Fitting a nanobody to cyclic pyranopterin monophosphate synthase

The starting design is a nanobody that lays its CDR3 loop along a strand of cyclic pyranopterin monophosphate synthase and against the neighbouring helices. Every structure here, and every gain, loss or tie, is estimated by computation rather than measured.

Target sequence: MQPLRMIDVGDKPVTRRMARASGLIRAQPATIVRLAAGNLEKGDALTAAHFAGVMAAKQTSTLVPLCHPLPLDAVELALTICGPEYVSIEATVRATTRTGVEMEALCAVTAAALTIYDMCKSIDRTMSIESIRLEEKTGGIRGNFLRS

Starting nanobody: EVQVVESGGGLVQPGGSLRLSCAASGFGDKYRKASIGWYRQAPGNQHERVAIIDSRGSTNYPDSVKGRFTISRDNAKNTGYLQMNSLKSEDTAVYYCATEVRNPRGFKVIYWGQGTQVTVSS

Modelled complex:
């Protein structure tokens, strides 16, 4: 049985790295209307989700225990209401580091989706968080990735 | 209810032309402020944007279709159009229309159609 370990990245070059991740949260049309208006009982879910995603990217190593803590250069989220039934979430993370930032981008998307879920759950019990995935990464010595 | 519906797809020979339509309903006065985009997806590929026209009529195209595809809009009919000329086999895909507006709080809202098949074959 292999022991758990954090990979030693000390010999890797410091490079400019980017990762872009996406996901969506599907909800009933009436829920999407309330999201767009910002009039939920707990307040403005889309704004809260944006900040939750930014914070989660910064705290990724506290959630994913074998990830290295990384200083981030930028975290950008885009939340798009895709009528009538879902919100699309995209996160782009940039850093100048020895390892990639794909987990930070994925955590940002995930936390944004969870925040929407939490703030809407009293009016919509049928929501689903779907299709959380890496779309693109660049800057690693093993080459780039672009989802096809 | 807001809906976007594509039509005009079909089978065409290389070098031929098709005109796709994107009929929007439920937008009311907001349609004139929308951006309209056309996207395509062939099996196994990502969605590719092939045209966009903003509310002021400004257009943009990727190099793969520039000079062959023309996007236009008729705000009186709440309809966008994609004229596709000089079609090639690599243009074969399902074509989707997206109608994009900003809500009063500034968030992007996109409505997608279900898609229309375009097949270019000799």
């Amino acid at each position: 049985m292999q022991p758990l370990r954090m990979i030693d990245v000390g010999d890797k070059p410091v490079t400019r790295r980017m990762a872009r991740a996406s996901g969506l949260i599907r909800a009933q049309p009436a829920t999407i209307v309330r999201l767009a208006a910002g009039n939920l009982e707990k307040g403005d879910a889309l704004t809260a989700a944006h900040f939750a995603g930014v914070m989660a990217a910064k705290q990724t190593s506290t959630l994913v225990p074998l990830c290295h803590p990384l200083p981030l250069d930028a975290v950008e989220l885009a939340l798009t209401i895709c009528g009538p039934e879902y919100v699309s979430i995209e996160a782009t993370v940039r850093a100048t580091t020895r390892t990639g930032v794909e987990m930070e981008a994925l955590c940002a998307v995930t936390a944004a989706a969870l925040t929407i879920y939490d703030m809407c759950k009293s009016i919509d019990r049928t929501m689903s968080i779907e299709s959380i995935r890496l779309e693109e990464k660049t800057g690693g010595i093993r080459g780039n990735f672009l989802r096809s | 209810e807001v809906q976007v519906v594509e039509s005009g797809g079909g089978l065409v020979q290389p070098g031929g032309s098709l005109r796709l339509s994107c009929a929007a309903s439920g937008f009311g006065d907001k349609y004139r402020k929308a951006s309209i985009g056309w996207y395509r997806q062939a099996p196994g590929n990502q969605h590719e944007r092939v045209a966009i026209i903003d509310s002021r009529g400004s257009t943009n195209y990727p190099d793969s279709v520039k000079g062959r595809f023309t996007i236009s809009r008729d705000n009186a009919k709440n309809t966008g159009y994609l004229q596709m000329n000089s079609l090639k086999s690599e243009d074969t895909a399902v074509y989707y229309c997206a109608t994009e507006v900003r809500n009063p709080r500034g968030f992007k809202v996109i409505y997608w159609g279900q898609g229309t098949q375009v097949t270019v074959s000799s």

Numbering is sequential along each chain, not by an antibody scheme. Binder K108 and I110 form backbone hydrogen bonds with the target strand at I81 and G83, and V109 and Y111 rest against it. Binder N103, R105 and F107 meet the helices and their connecting loop, while framework Q46 touches the target's C-terminus.

Problem 1. What happens when the CDR3 mutation R105T swaps a long, charged side chain for a short, polar one?

Solution. The variant is a poorer predicted binder. Arginine hydrogen-bonds to the backbone of target L35 and A36 and forms a salt bridge with D44. Threonine probably lacks the reach, though the model cannot place this variant reliably.

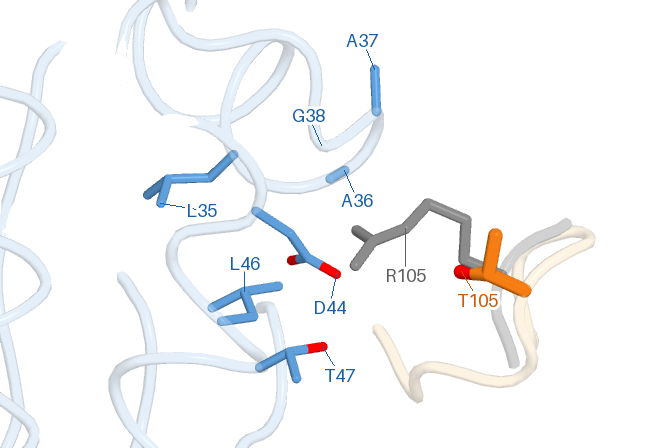
R105T is overlaid on the earlier pose, with the old side chain gray, the new one orange, and target residues including L35, A36 and D44 blue. Here and below, any dashes link polar atoms that lie close in one sampled model; the text follows the consensus of the predictions, so the two can differ.

Problem 2. Does trimming one carbon with I110V matter?

Solution. By the score, it is about even. Valine keeps the contact with target T80 and the backbone bonds to I81 and G83. The starting design remains the template, the best so far.

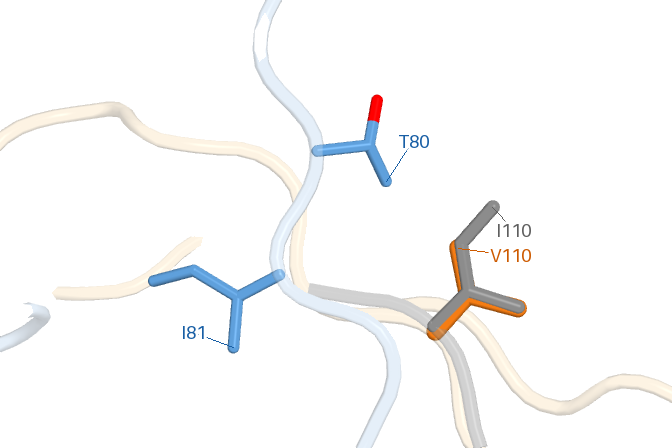
I110V appears beside target T80 and I81.

Problem 3. How does an aromatic ring fare in R105Y?

Solution. It is less likely to bind, by the model. No dependable pose emerges; the rigid ring may fit poorly where flexible arginine lies along target A37 and G38.

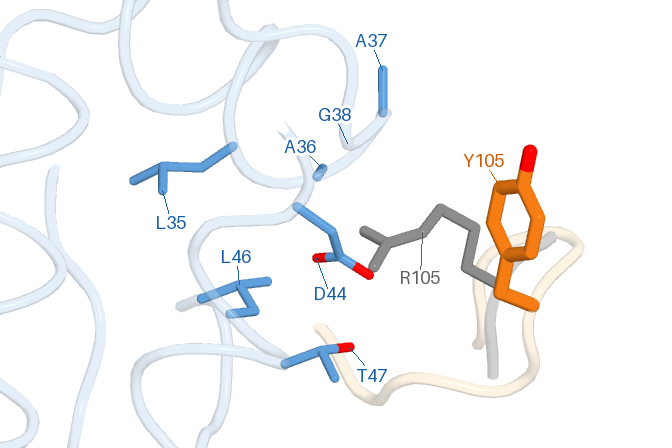
R105Y is overlaid on the earlier pose near target A37, G38 and D44.

Problem 4. What follows from Y111W, a larger ring at the end of CDR3?

Solution. This is a far better predicted binder and becomes the template. Tyrosine touches only target G83, whereas tryptophan also reaches I32, V33 and P84, plausibly burying more nonpolar surface. Binder F107 and V109 gain packing too, although R105 loses its hydrogen bonds to target L35 and A36.

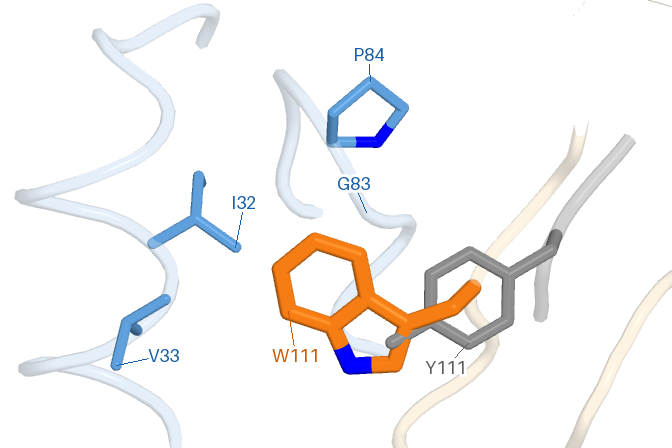
Y111W is shown with target I32, V33, G83 and P84.

Problem 5. What about K108S/W111Y, which shortens a lysine and restores tyrosine?

Solution. The pair is far inferior by the score, and its placement is uncertain. Undoing the previous gain probably hurts, and serine may miss lysine's packing against target T80, but this round cannot apportion the loss.

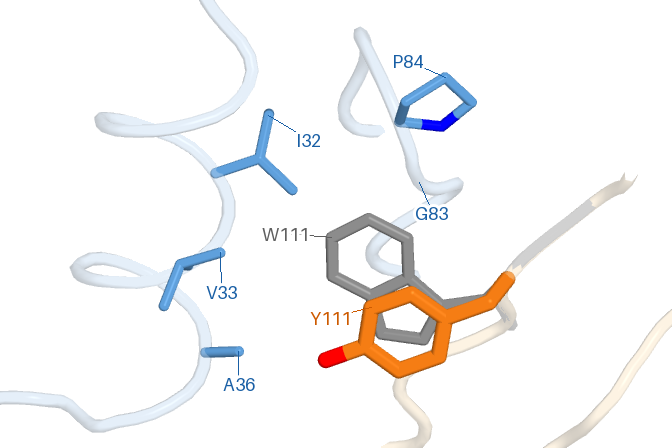
W111Y is overlaid on the earlier pose near target I32, V33, G83 and P84.

Problem 6. How does P104A/W111M, removing two CDR3 rings, compare?

Solution. The model finds it less likely to bind. Of tryptophan's partners, methionine retains only target G83, suggesting that a nonpolar chain cannot replace the broad ring. Alanine also loses proline's glancing contact with target A36.

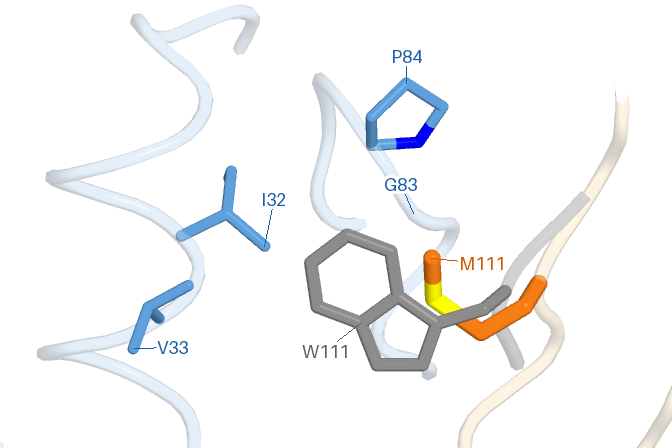
W111M appears with target I32, V33, G83 and P84.

Problem 7. What if one side chain grows while another shrinks, as in V109L/W111S?

Solution. The result is a far poorer predicted binder. Leucine keeps target I81 but loses A36, and serine merely grazes G83. Binder R105 regains its hydrogen bonds, apparently too little to offset the lost packing.

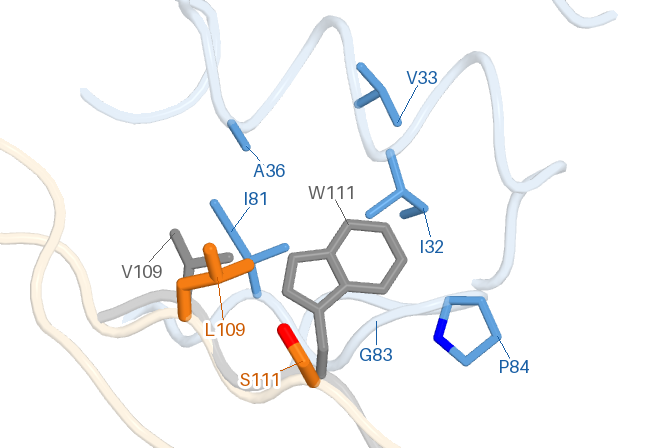
V109L/W111S is shown with target A36, I81, G83 and P84.

Problem 8. What does N103F, exchanging an amide for a ring in CDR3, do?

Solution. Binding becomes far less likely, by the model. Asparagine hydrogen-bonds to the backbone of target A36, which a phenyl ring cannot do. Crowding is also possible, but there is no trustworthy pose to check.

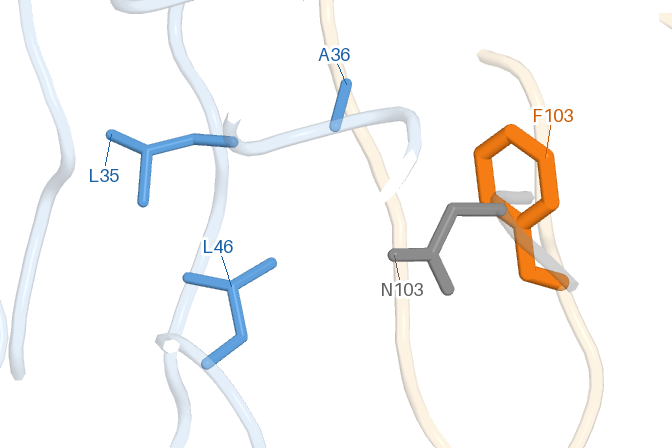
N103F is overlaid on the earlier pose near target L35, A36 and L46.

Problem 9. How does the target receive a negative charge in mid-CDR3, through F107D?

Solution. This mutation is far inferior by the score. Phenylalanine lies against target L46, T47 and L79, and aspartate keeps only L46. Lost packing and repulsion from nearby target D44 are likely causes.

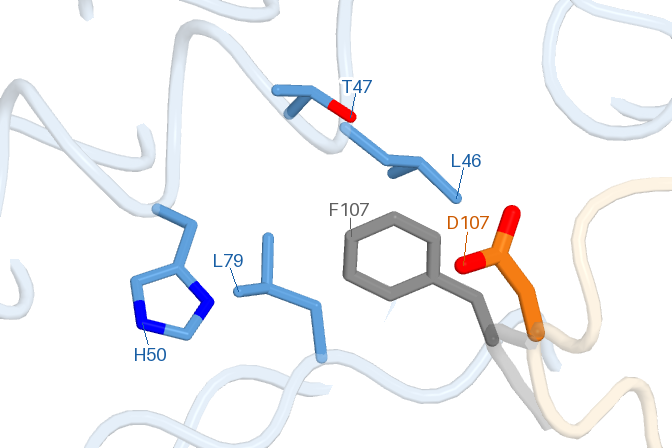
F107D appears with target L46, T47, H50 and L79.

Problem 10. And F107H, at the same position?

Solution. It gives a better predicted binder, the new template. Histidine gives up target L79 but stays against L46 and T47 and hydrogen-bonds to D44, so a polar ring seems to suit this mixed surface. Meanwhile binder R105 loses its salt bridge, N103 moves its hydrogen bond to the backbone of target L35, and binder W111 loses target I32.

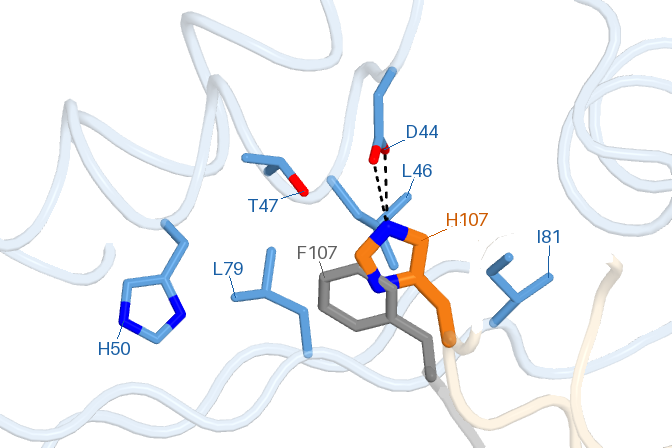
F107H is shown with target D44, L46, T47 and L79.

Problem 11. What comes of K108D/I110V, a charge reversal plus a trim?

Solution. The variant is far less likely to bind, by the model, and has no reliable pose. Both original residues touch target T80 and pair with its strand. Since I110V alone is neutral in round 2, suspicion falls on aspartate, which is short, acidic and a poor strand former.

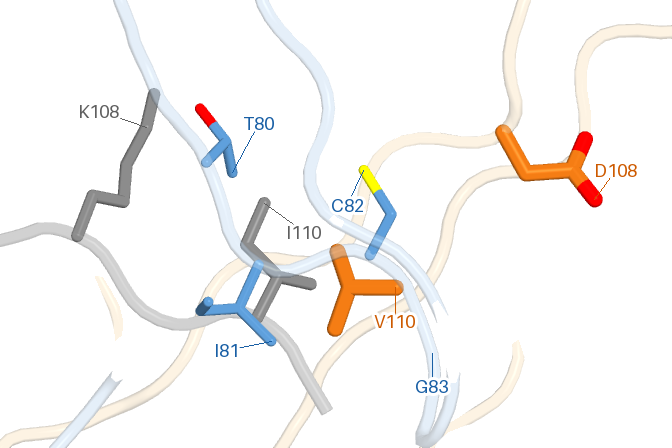
K108D/I110V appears with target T80, I81, C82 and G83.

Problem 12. What happens when K30T/R105L removes positive charges from CDR1 and CDR3?

Solution. The pair is superior by the score, and both mutations enter the template. Position 30 has no consistent target contact before or after. Leucine keeps arginine's packing on target G38 and D44 but loses a hydrogen bond to G38, so the contacts do not explain the gain. Arginine may be easier to replace than in rounds 1 and 3 because its salt bridge is already gone, but neither mutation is tested alone.

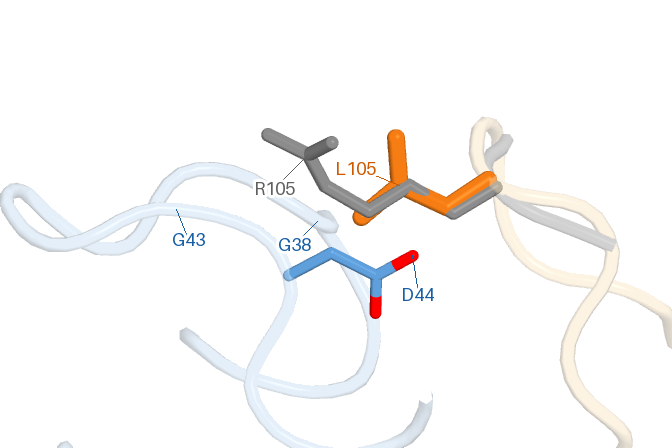
R105L is shown with target G38, G43 and D44.

Problem 13. How does N60E/H107F fare, adding a CDR2 acid and restoring phenylalanine?

Solution. It makes a far poorer predicted binder. Phenylalanine recovers target L79 but forfeits the hydrogen bonds histidine now makes to D44 and T47. Neither residue at 60 steadily touches the target. Round 10 points to position 107, though N60E may contribute.

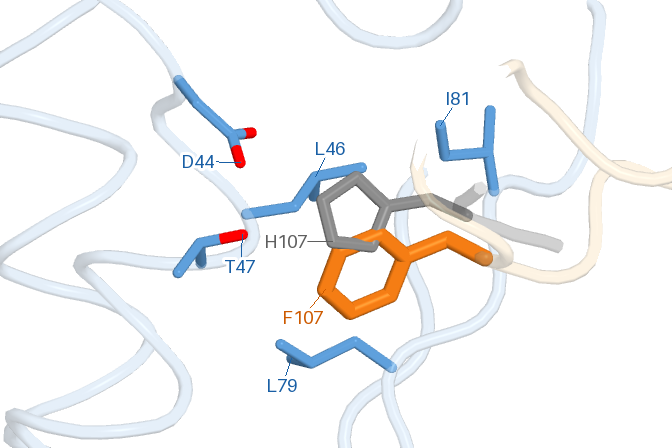
H107F appears with target D44, L46, T47 and L79.

Problem 14. What does W111Y do on its own?

Solution. By the model, it is far less likely to bind. In this template tryptophan touches target G83 and P84. Tyrosine keeps only G83, and binder W112 loses its backbone bond to that glycine. The larger ring may steady the end of the strand pairing.

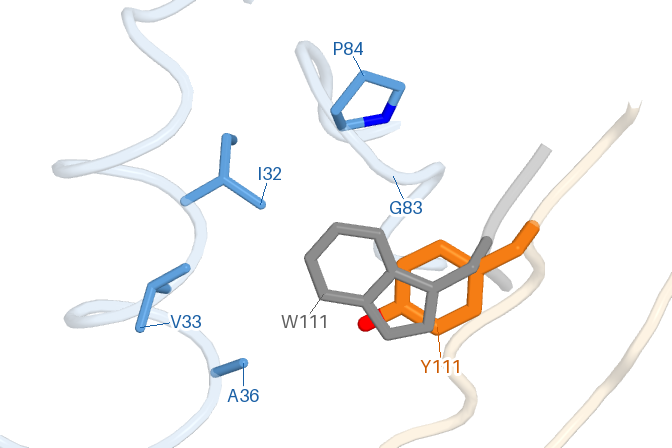
W111Y is shown with target I32, V33, G83 and P84.

Problem 15. What about a small polar side chain, with H107S?

Solution. The score rates it far inferior, and no convincing pose appears. Serine can hydrogen-bond, but is probably too short to bridge target D44 and T47 while covering L46 as histidine does.

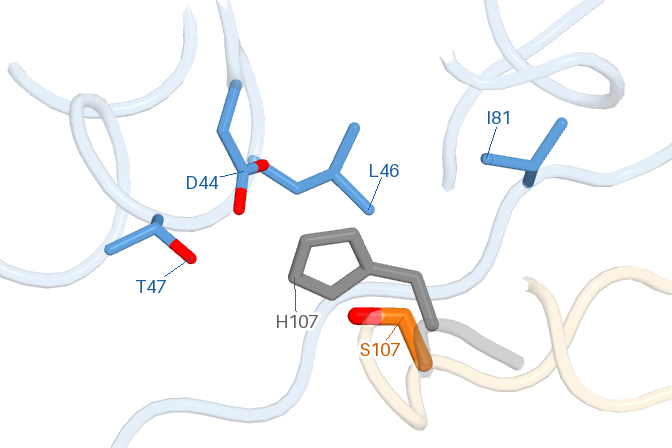
H107S is overlaid on the earlier pose near target D44, L46 and T47.

Problem 16. How does I110V behave in the present template?

Solution. It is about equally likely to bind, by the model, so the template stands. Packing on target T80 and the bonds to I81 and G83 persist, suggesting that either branched residue serves.

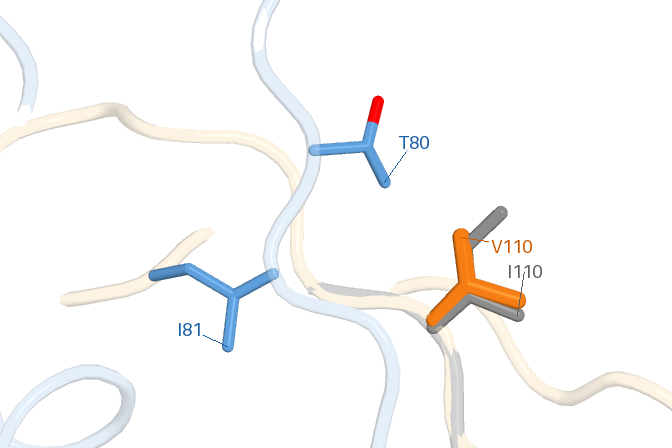
I110V is drawn beside target T80 and I81.

Problem 17. What results from N103I/H107K, one nonpolar and one positive replacement?

Solution. This is a far poorer predicted binder, with an unreliable pose. Isoleucine cannot reproduce asparagine's side-chain bond to target L35. Lysine might pair with target D44 but lacks histidine's flat ring. Either change could be responsible.

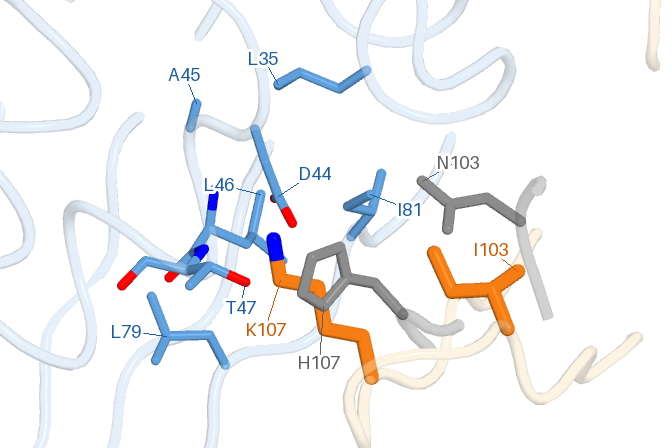
N103I/H107K is overlaid on the earlier pose near target L35, D44, L46 and T47.

The best design overall comes from round 12 and carries K30T/R105L/F107H/Y111W. It is a far better predicted binder than the start, with a confidently modelled interface.

Final nanobody: EVQVVESGGGLVQPGGSLRLSCAASGFGDTYRKASIGWYRQAPGNQHERVAIIDSRGSTNYPDSVKGRFTISRDNAKNTGYLQMNSLKSEDTAVYYCATEVRNPLGHKVIWWGQGTQVTVSS

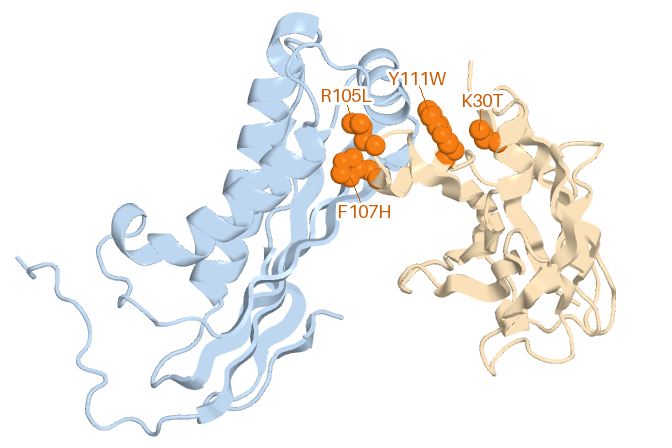
The whole final complex shows the target in pale blue, the binder in pale orange and the mutated side chains as orange spheres.

What, then, does this target want? The predictions favor a binder whose K108, I110 and W112 pair backbone to backbone with target I81 and G83, with V109 packed alongside. Isoleucine or valine serves at 110. Position 111 prefers tryptophan's broad ring over target G83 and P84, and position 107 prefers histidine, which packs on target L46 while bonding to D44 and T47. Asparagine at 103 supplies a hydrogen bond to the helix backbone. Leucine fits at 105, at least alongside binder H107 and T30. The predictions disfavor smaller residues at 111, aspartate or serine at 107, nonpolar residues at 103, and threonine or tyrosine at 105 in the starting design. Replacing K108 also looks risky, though that evidence comes only from paired mutations.